# Nanobody design against a Flavobacterium croceum heavy-metal-binding protein

The target is a heavy-metal-binding protein from Flavobacterium croceum.

Target sequence: MSFKKLFSICILASLISCLGYSPTPYFTRLAEEQKCDNPPTQVDLYFEGEPTNFSYTKIGIIEVKGGYTDKDDVVINSMKQEAIKRCCNAIIGIKKMYSTEQMGILFDSKNQEKYQAVVYYGIAVQKK

Starting nanobody, numbered sequentially along the chain: DVQLVESGGGLVQPGGSLRLSCAASGRISSNTHFGWFRQAPGKAREFVVAIVGVFVVNDAVSLEGRFTISRDNAKNTVYLQINSLRPEDTAVYYCASLERRDGEVSLKEESFDYWGQGTLVTVSS

Co-folded model of the target and the binder:
Amino acid sequence: MSFKKLFSICILASLISCLGYSPTPYFTRLAEEQKCDNPPTQVDLYFEGEPTNFSYTKIGIIEVKGGYTDKDDVVINSMKQEAIKRCCNAIIGIKKMYSTEQMGILFDSKNQEKYQAVVYYGIAVQKK
Amino acid sequence: DVQLVESGGGLVQPGGSLRLSCAASGRISSNTHFGWFRQAPGKAREFVVAIVGVFVVNDAVSLEGRFTISRDNAKNTVYLQINSLRPEDTAVYYCASLERRDGEVSLKEESFDYWGQGTLVTVSS
Repeated sequence: MSFKKLFSICILASLISCLGYSPTPYFTRLAEEQKCDNPPTQVDLYFEGEPTNFSYTKIGIIEVKGGYTDKDDVVINSMKQEAIKRCCNAIIGIKKMYSTEQMGILFDSKNQEKYQAVVYYGIAVQKK
Repeated sequence: DVQLVESGGGLVQPGGSLRLSCAASGRISSNTHFGWFRQAPGKAREFVVAIVGVFVVNDAVSLEGRFTISRDNAKNTVYLQINSLRPEDTAVYYCASLERRDGEVSLKEESFDYWGQGTLVTVSS
């Protein structure tokens, strides 16, 4: 195997590892899109019921549904990355839920495969 | 496909209350989100309120706390409670649904895939 082929295989394997499974975030925009020249380096998390002692602008709602075995930290990290992508330095009102997935014939629920997913919701904001 | 049927409209006096219902059927999943729009006579249809997961999103008119959306997943029904009704609330009210998509969506009319036929609310002047 030539060095170029071995190098290409190593690069491809690294890209596959970097693109490994990560739960897909969904974003509902609440404010006009803005150019994000300086994405934040960290995202502060505020769970439902936690006081927010700062002014902020609501940018959007982030929803992340985990896969079959995903733990909370994997799902929360995906929320943070989506917030960073949207130029948000905090997520407020964070709530954990479960979503029942159903697969089957419409109008017939008797023969469906049910799947429970961990879901996190939060409001991505820019602190003022 | 999703089918949406609104009910509960009618004639009410100012200061009164109404609860609108939207019965949803067809391909409903946890990816399906719902909202209410309204269209006053001679006006463009406008966003009122939506429920996106666990969050309620309001527009300016509904910001006075008079419009409350709720969802009963067991019945596949979405409700709009309208309190302290005013003559300017007179409109045809539409239930609408959207499916989550990769990337982002907005809560503008064009983002909603399925629509009901509407239910008329008339507030006497």

All structures and changes in binding described here are computed predictions, not laboratory measurements.

## CDR3 and the CDR2 hydrophobic patch

The first mutant carries Gly103→Arg in CDR3, where the glycine only grazes the target's Phe27 and Arg86. Predicted binding is stronger, and this mutant becomes the current lead. Arg103 rests against target Thr24 and Pro25, hydrogen bonds to the Pro25 backbone and forms a salt bridge with Glu82, although it also approaches the like charge of Lys85. Its main chain hydrogen bonds to that of target Phe27, while binder Glu104 loses its packing against target Arg29 and Arg86. This swap alone cannot separate the value of the side chain from that of the backbone bond.

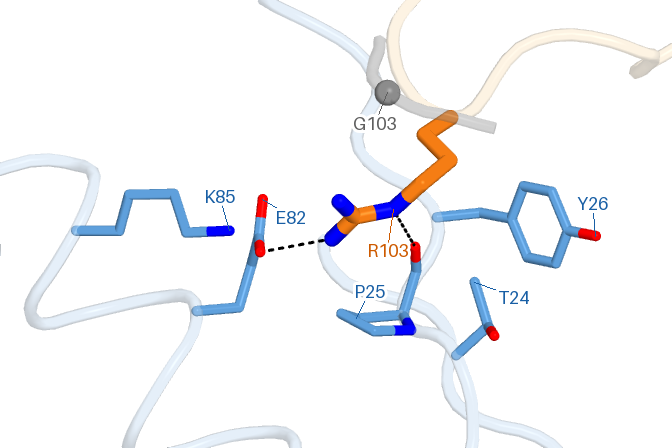
Gly103→Arg, with the old residue in gray, the new one in orange and target Thr24, Pro25, Tyr26, Glu82 and Lys85 in blue. Here and below, any dashes link polar atoms that lie close in one sampled model; the text goes by what most predictions agree on, which may be fewer bonds.

In CDR2, Val54→Phe enlarges a side chain lying against target Lys95, Met97 and Tyr121. Predicted binding is essentially unchanged, so valine stays. The ring meets the same partners, suggesting that extra hydrophobic bulk adds little here.

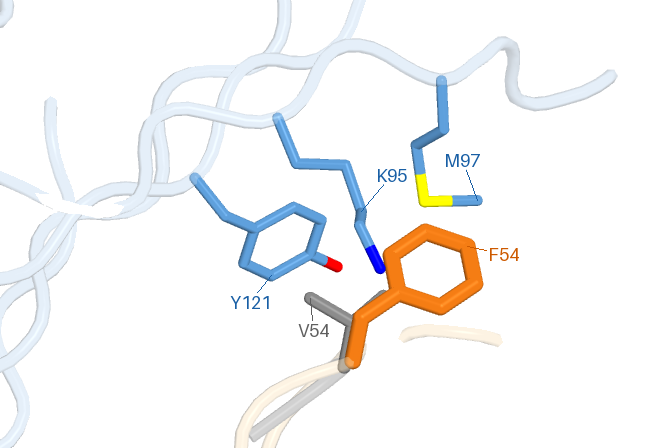
Val54→Phe beside target Lys95, Met97 and Tyr121.

Val57→Leu lengthens another CDR2 residue, one that contacts target Leu30. The mutant underperforms in silico and is set aside. Leucine keeps Leu30 and reaches target Ile61, but binder Val52 loses target Thr28, and binder Arg103 loses its hydrogen bond to target Pro25. The longer side chain may shift the nanobody enough to cost more than it gains.

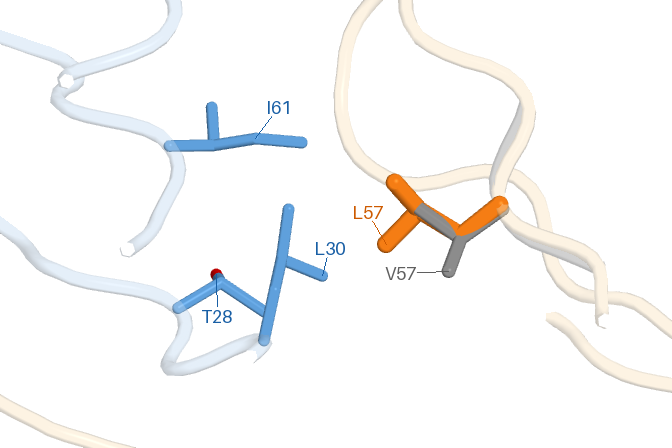
Val57→Leu with target Thr28, Leu30 and Ile61.

## CDR3 beside target Phe27

Glu104→Tyr replaces a residue that lies against target Phe27 and forms salt bridges with Arg29 and Arg86, close to the target's own acidic Glu33. Predicted affinity decreases sharply, and glutamate is retained. The mutant cannot be placed reliably on the target, so its contacts are unknown. A likely cause is that neutral tyrosine cannot replace the charge pairing with the arginines.

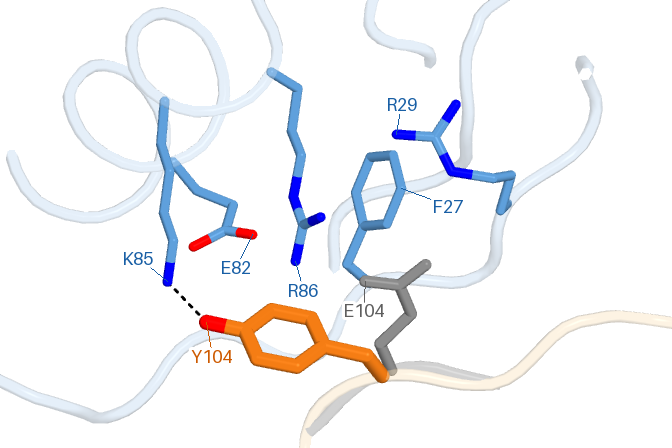
Glu104→Tyr with target Phe27, Arg29, Glu82, Lys85 and Arg86.

Arg103→Asp reverses the charge of the residue that engages target Thr24, Pro25, Glu82 and the Phe27 backbone. This mutant is predicted to bind worse than the current lead and is dropped. Aspartate forms salt bridges with target Lys85 and Arg86, and its backbone hydrogen bonds to Arg86, but the arginine's contacts disappear, including the main-chain bond to Phe27. Complementary charge apparently does not make up for them.

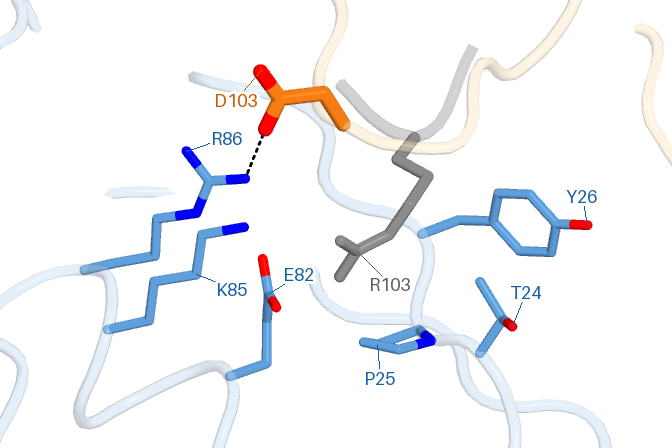
Arg103→Asp among target Thr24, Pro25, Tyr26, Glu82, Lys85 and Arg86.

Arg103→Thr exchanges the same arginine for a small, neutral residue. Predicted binding is about the same, and Arg103 remains. Threonine leans on target Tyr26 and gives up the arginine's side-chain contacts, yet keeps the main-chain bond to target Phe27. Arginine and threonine both make this bond, whereas glycine and aspartate do not, so backbone pairing is probably what matters most at this position.

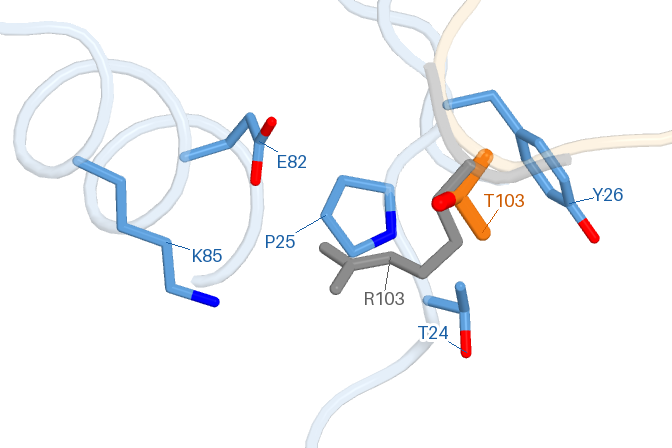
Arg103→Thr among target Thr24, Pro25, Tyr26, Glu82 and Lys85.

## The loops facing target Tyr121 and Tyr26

Gly53→Leu adds a side chain where CDR2 only brushes target Tyr121. Predicted affinity holds level, and the swap is not kept. Leucine settles against target Glu63 and Tyr121, but binder Ser30 loses its hydrogen bond to target Lys65, and binder Val54 loses target Met97. The gains and losses plausibly cancel.

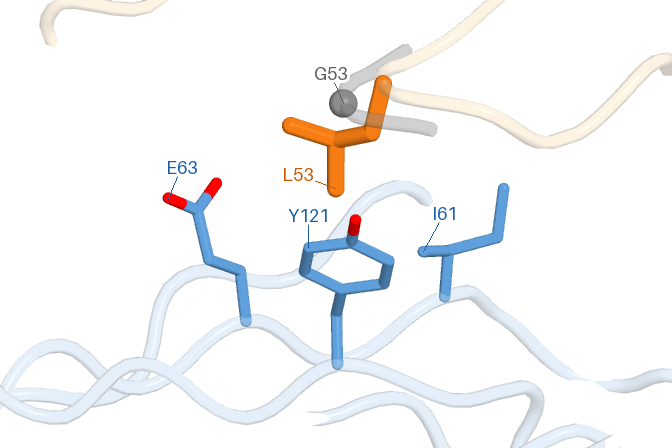
Gly53→Leu near target Ile61, Glu63 and Tyr121.

Val54→Pro alters the neighboring residue, which sits on target Lys95, Met97 and Tyr121. Predicted binding is improved, and Pro54 joins Arg103 in the current lead. Proline touches the same residues, while binder Asn31 gains a hydrogen bond to target Lys65. Since valine, phenylalanine and proline share their partners, the benefit may come from proline's ring restricting the backbone to a suitable loop shape.

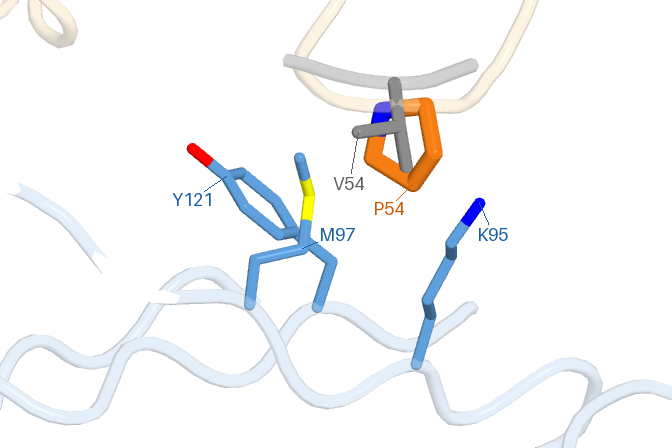
Val54→Pro against target Lys95, Met97 and Tyr121.

In CDR3, Asp102→Tyr changes a residue in marginal contact with target Tyr26. The mutant performs about as well in silico as the current lead, which keeps its aspartate. Tyrosine makes no closer contact, so this side chain seems to contribute little.

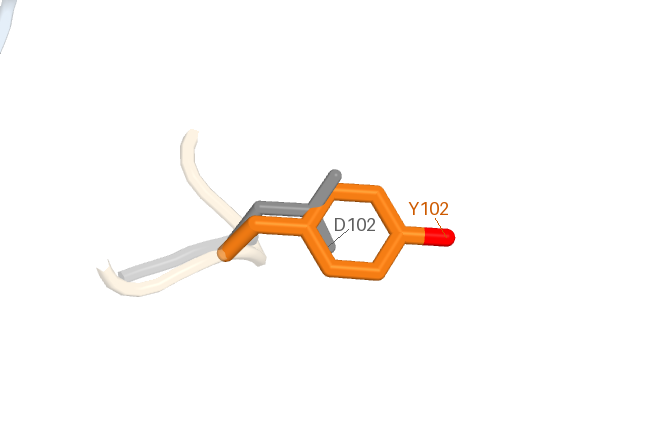
Asp102→Tyr, with no target residue close enough to be drawn.

Gly53→Ser places a small polar group next to Pro54, where glycine lightly touches target Tyr121. Predicted binding is weaker, and glycine stays. Serine gains no firmer contact, and hydrogen bonds are lost from binder Ser30 and Asn31 to target Lys65 and from binder Arg100 to target Thr28. A side chain here may disturb the neighboring loops, and serine lacks the compensating packing that leucine found in the earlier lead.

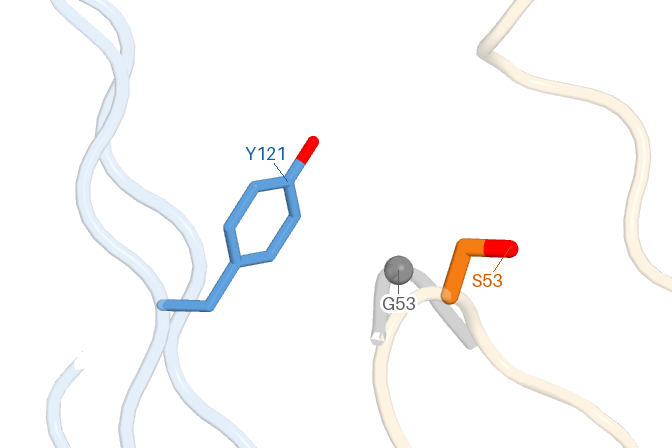
Gly53→Ser beside target Tyr121.

Pro54→Met puts a long, flexible side chain in place of the ring that contacts target Lys95, Met97 and Tyr121. Predicted binding is greatly reduced, so proline is retained. Methionine keeps Lys95 and Met97 but loses Tyr121, and binder Asn31 no longer bonds to target Lys65. Valine, phenylalanine and proline all reach Tyr121, so losing that contact along with proline's rigidity may explain the large drop.

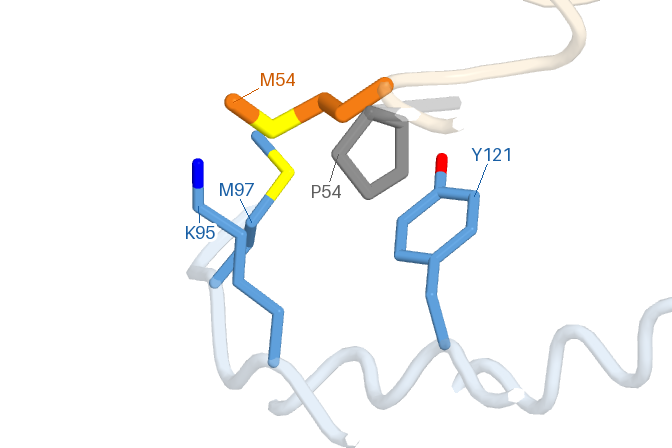
Pro54→Met with target Lys95, Met97 and Tyr121.

Gly53→Gln brings a longer polar side chain to the glycine position skirting target Tyr121. Predicted affinity decreases, and the swap is discarded. Glutamine hardly engages Tyr121, binder Ser30 and Asn31 lose their bonds to target Lys65, and binder Pro54 slips off target Met97. As with serine, the added atoms seem to disrupt existing contacts without supplying new ones.

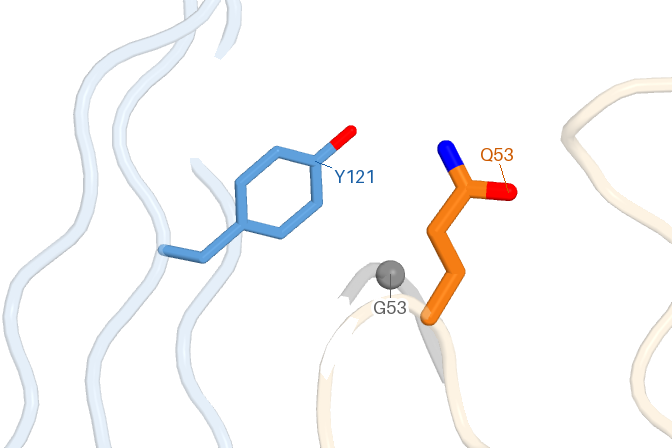
Gly53→Gln beside target Tyr121.

## CDR1 and the length of CDR3

Ser30→Asn changes a CDR1 residue that hydrogen bonds to target Lys65. Predicted binding is unchanged, and serine remains. Asparagine bonds to target Ser99 instead, apparently an even trade between polar partners.

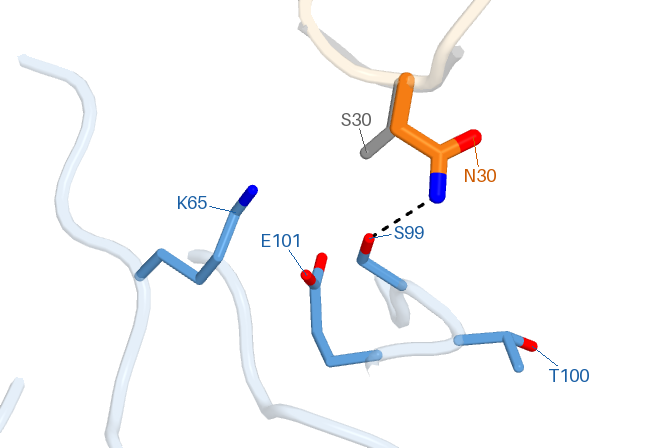
Ser30→Asn near target Lys65, Ser99, Thr100 and Glu101.

Arg101→His replaces a CDR3 arginine that only skims target Tyr26. The mutant is predicted to bind about equally well and is not adopted. Histidine has no persistent contact with the target, suggesting that the arginine's light touch is dispensable.

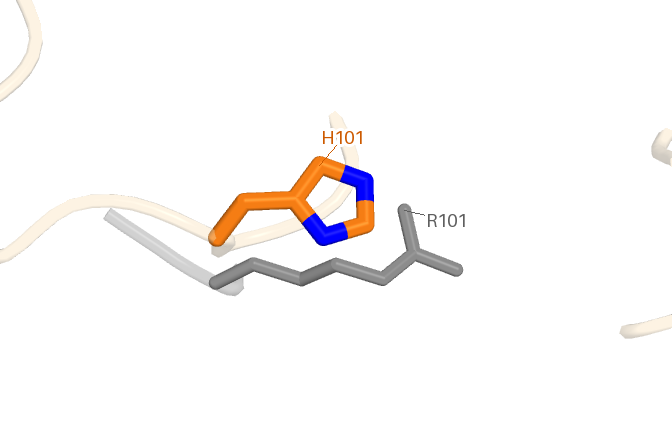
Arg101→His, with no target residue near enough to show.

Arg101→Leu makes the same position, at the fringe of target Tyr26, hydrophobic. Predicted affinity is again similar, and arginine stays. Leucine also makes only glancing contact with Tyr26. Tolerance of such different side chains suggests that the position lies outside the working interface.

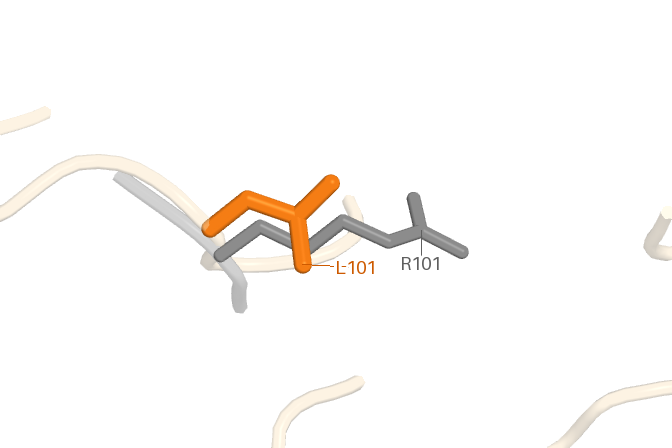
Arg101→Leu, with no target residue within drawing range.

Val105→Thr introduces a hydroxyl where valine rests on target Thr28 and pairs its backbone with those of target Phe27 and Arg29. There is no clear change in predicted binding, and valine is kept. Threonine preserves all of these contacts, probably because it has nearly the same branched shape and the hydrogen bonds belong to the main chain.

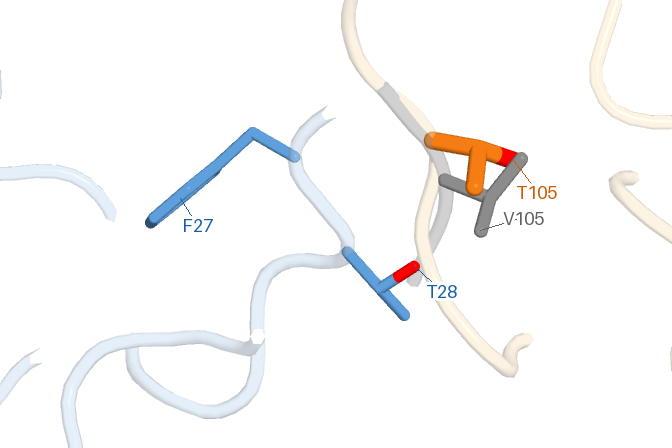
Val105→Thr beside target Phe27 and Thr28.

In CDR1, His33→Lys replaces a histidine that hydrogen bonds to target Glu63. The mutant outperforms the current lead in silico and takes its place. Lysine only lightly touches target Thr28 and Glu63, and hydrogen bonds are lost from binder Ser30 to target Lys65 and from binder Arg100 to target Thr28. The contacts do not explain the gain, although longer-range attraction to the acidic Glu63 is one possibility.

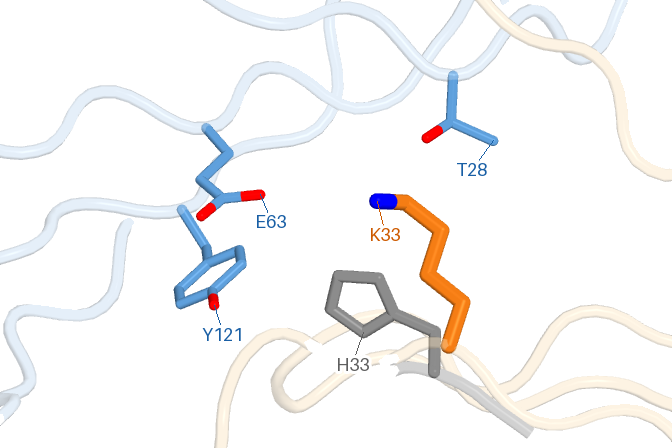
His33→Lys near target Thr28, Glu63 and Tyr121.

Lys108→Arg conserves the positive charge of a CDR3 residue that has no lasting contact with the target. Predicted binding stays about the same, so lysine remains. Arginine finds no steady partner either, which probably explains the lack of effect.

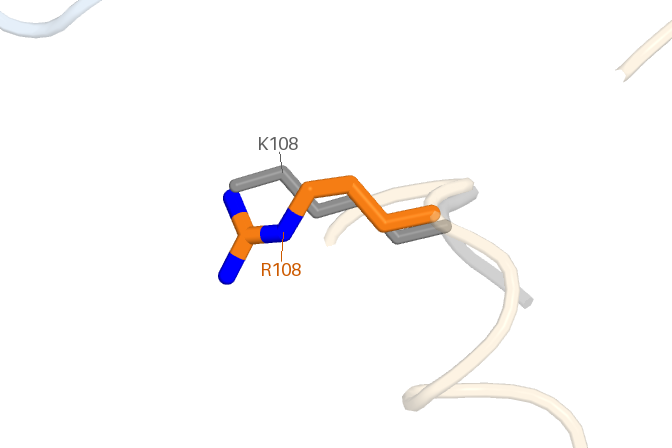
Lys108→Arg, with no target residue close enough to appear.

## The interface as a whole

The best design carries His33→Lys/Val54→Pro/Gly103→Arg. It is predicted to bind far better than the starting nanobody, and its interface is modelled with confidence.

Final sequence: DVQLVESGGGLVQPGGSLRLSCAASGRISSNTKFGWFRQAPGKAREFVVAIVGPFVVNDAVSLEGRFTISRDNAKNTVYLQINSLRPEDTAVYYCASLERRDREVSLKEESFDYWGQGTLVTVSS

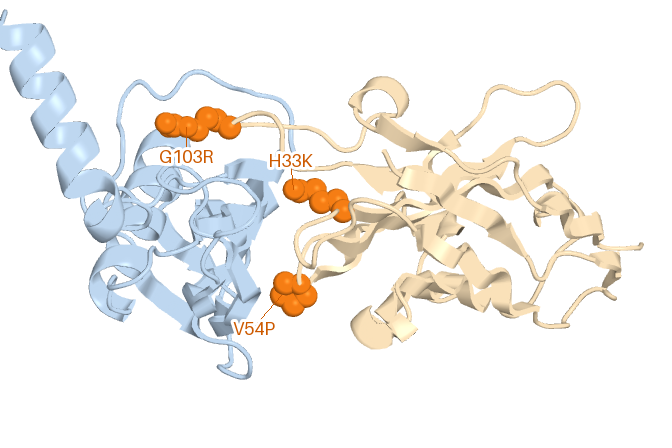
The final complex, with the target in pale blue, the binder in pale orange and the side chains that differ from the start as orange spheres.

The predictions favor a CDR3 that pairs its backbone with the target strand containing Phe27 and Arg29. Arginine or threonine at binder position 103 and valine or threonine at 105 support this pairing. Between them, Glu104 supplies a negative charge for target Arg29 and Arg86, while binder Leu107 covers target Thr28.

In CDR2, they favor closely fitted hydrophobic residues: Val52 on target Thr28 and Ile61, Phe55 on the target surface around Ile61, Tyr121 and Ile123, and Val57 on target Leu30. Proline does best of the residues tried at binder position 54, with glycine before it. In CDR1, lysine is preferred to histidine at 33, while the hydrogen bonds appear adaptable, since binder Ser30 and Asn31 end up paired with target Ser99 and Tyr121, respectively.

The binder swaps to avoid, according to the predictions, are above all tyrosine at 104 and methionine at 54, followed by aspartate at 103, leucine at 57 and serine or glutamine at 53. Positions 101, 102 and 108 tolerate the changes tried but gain nothing from them.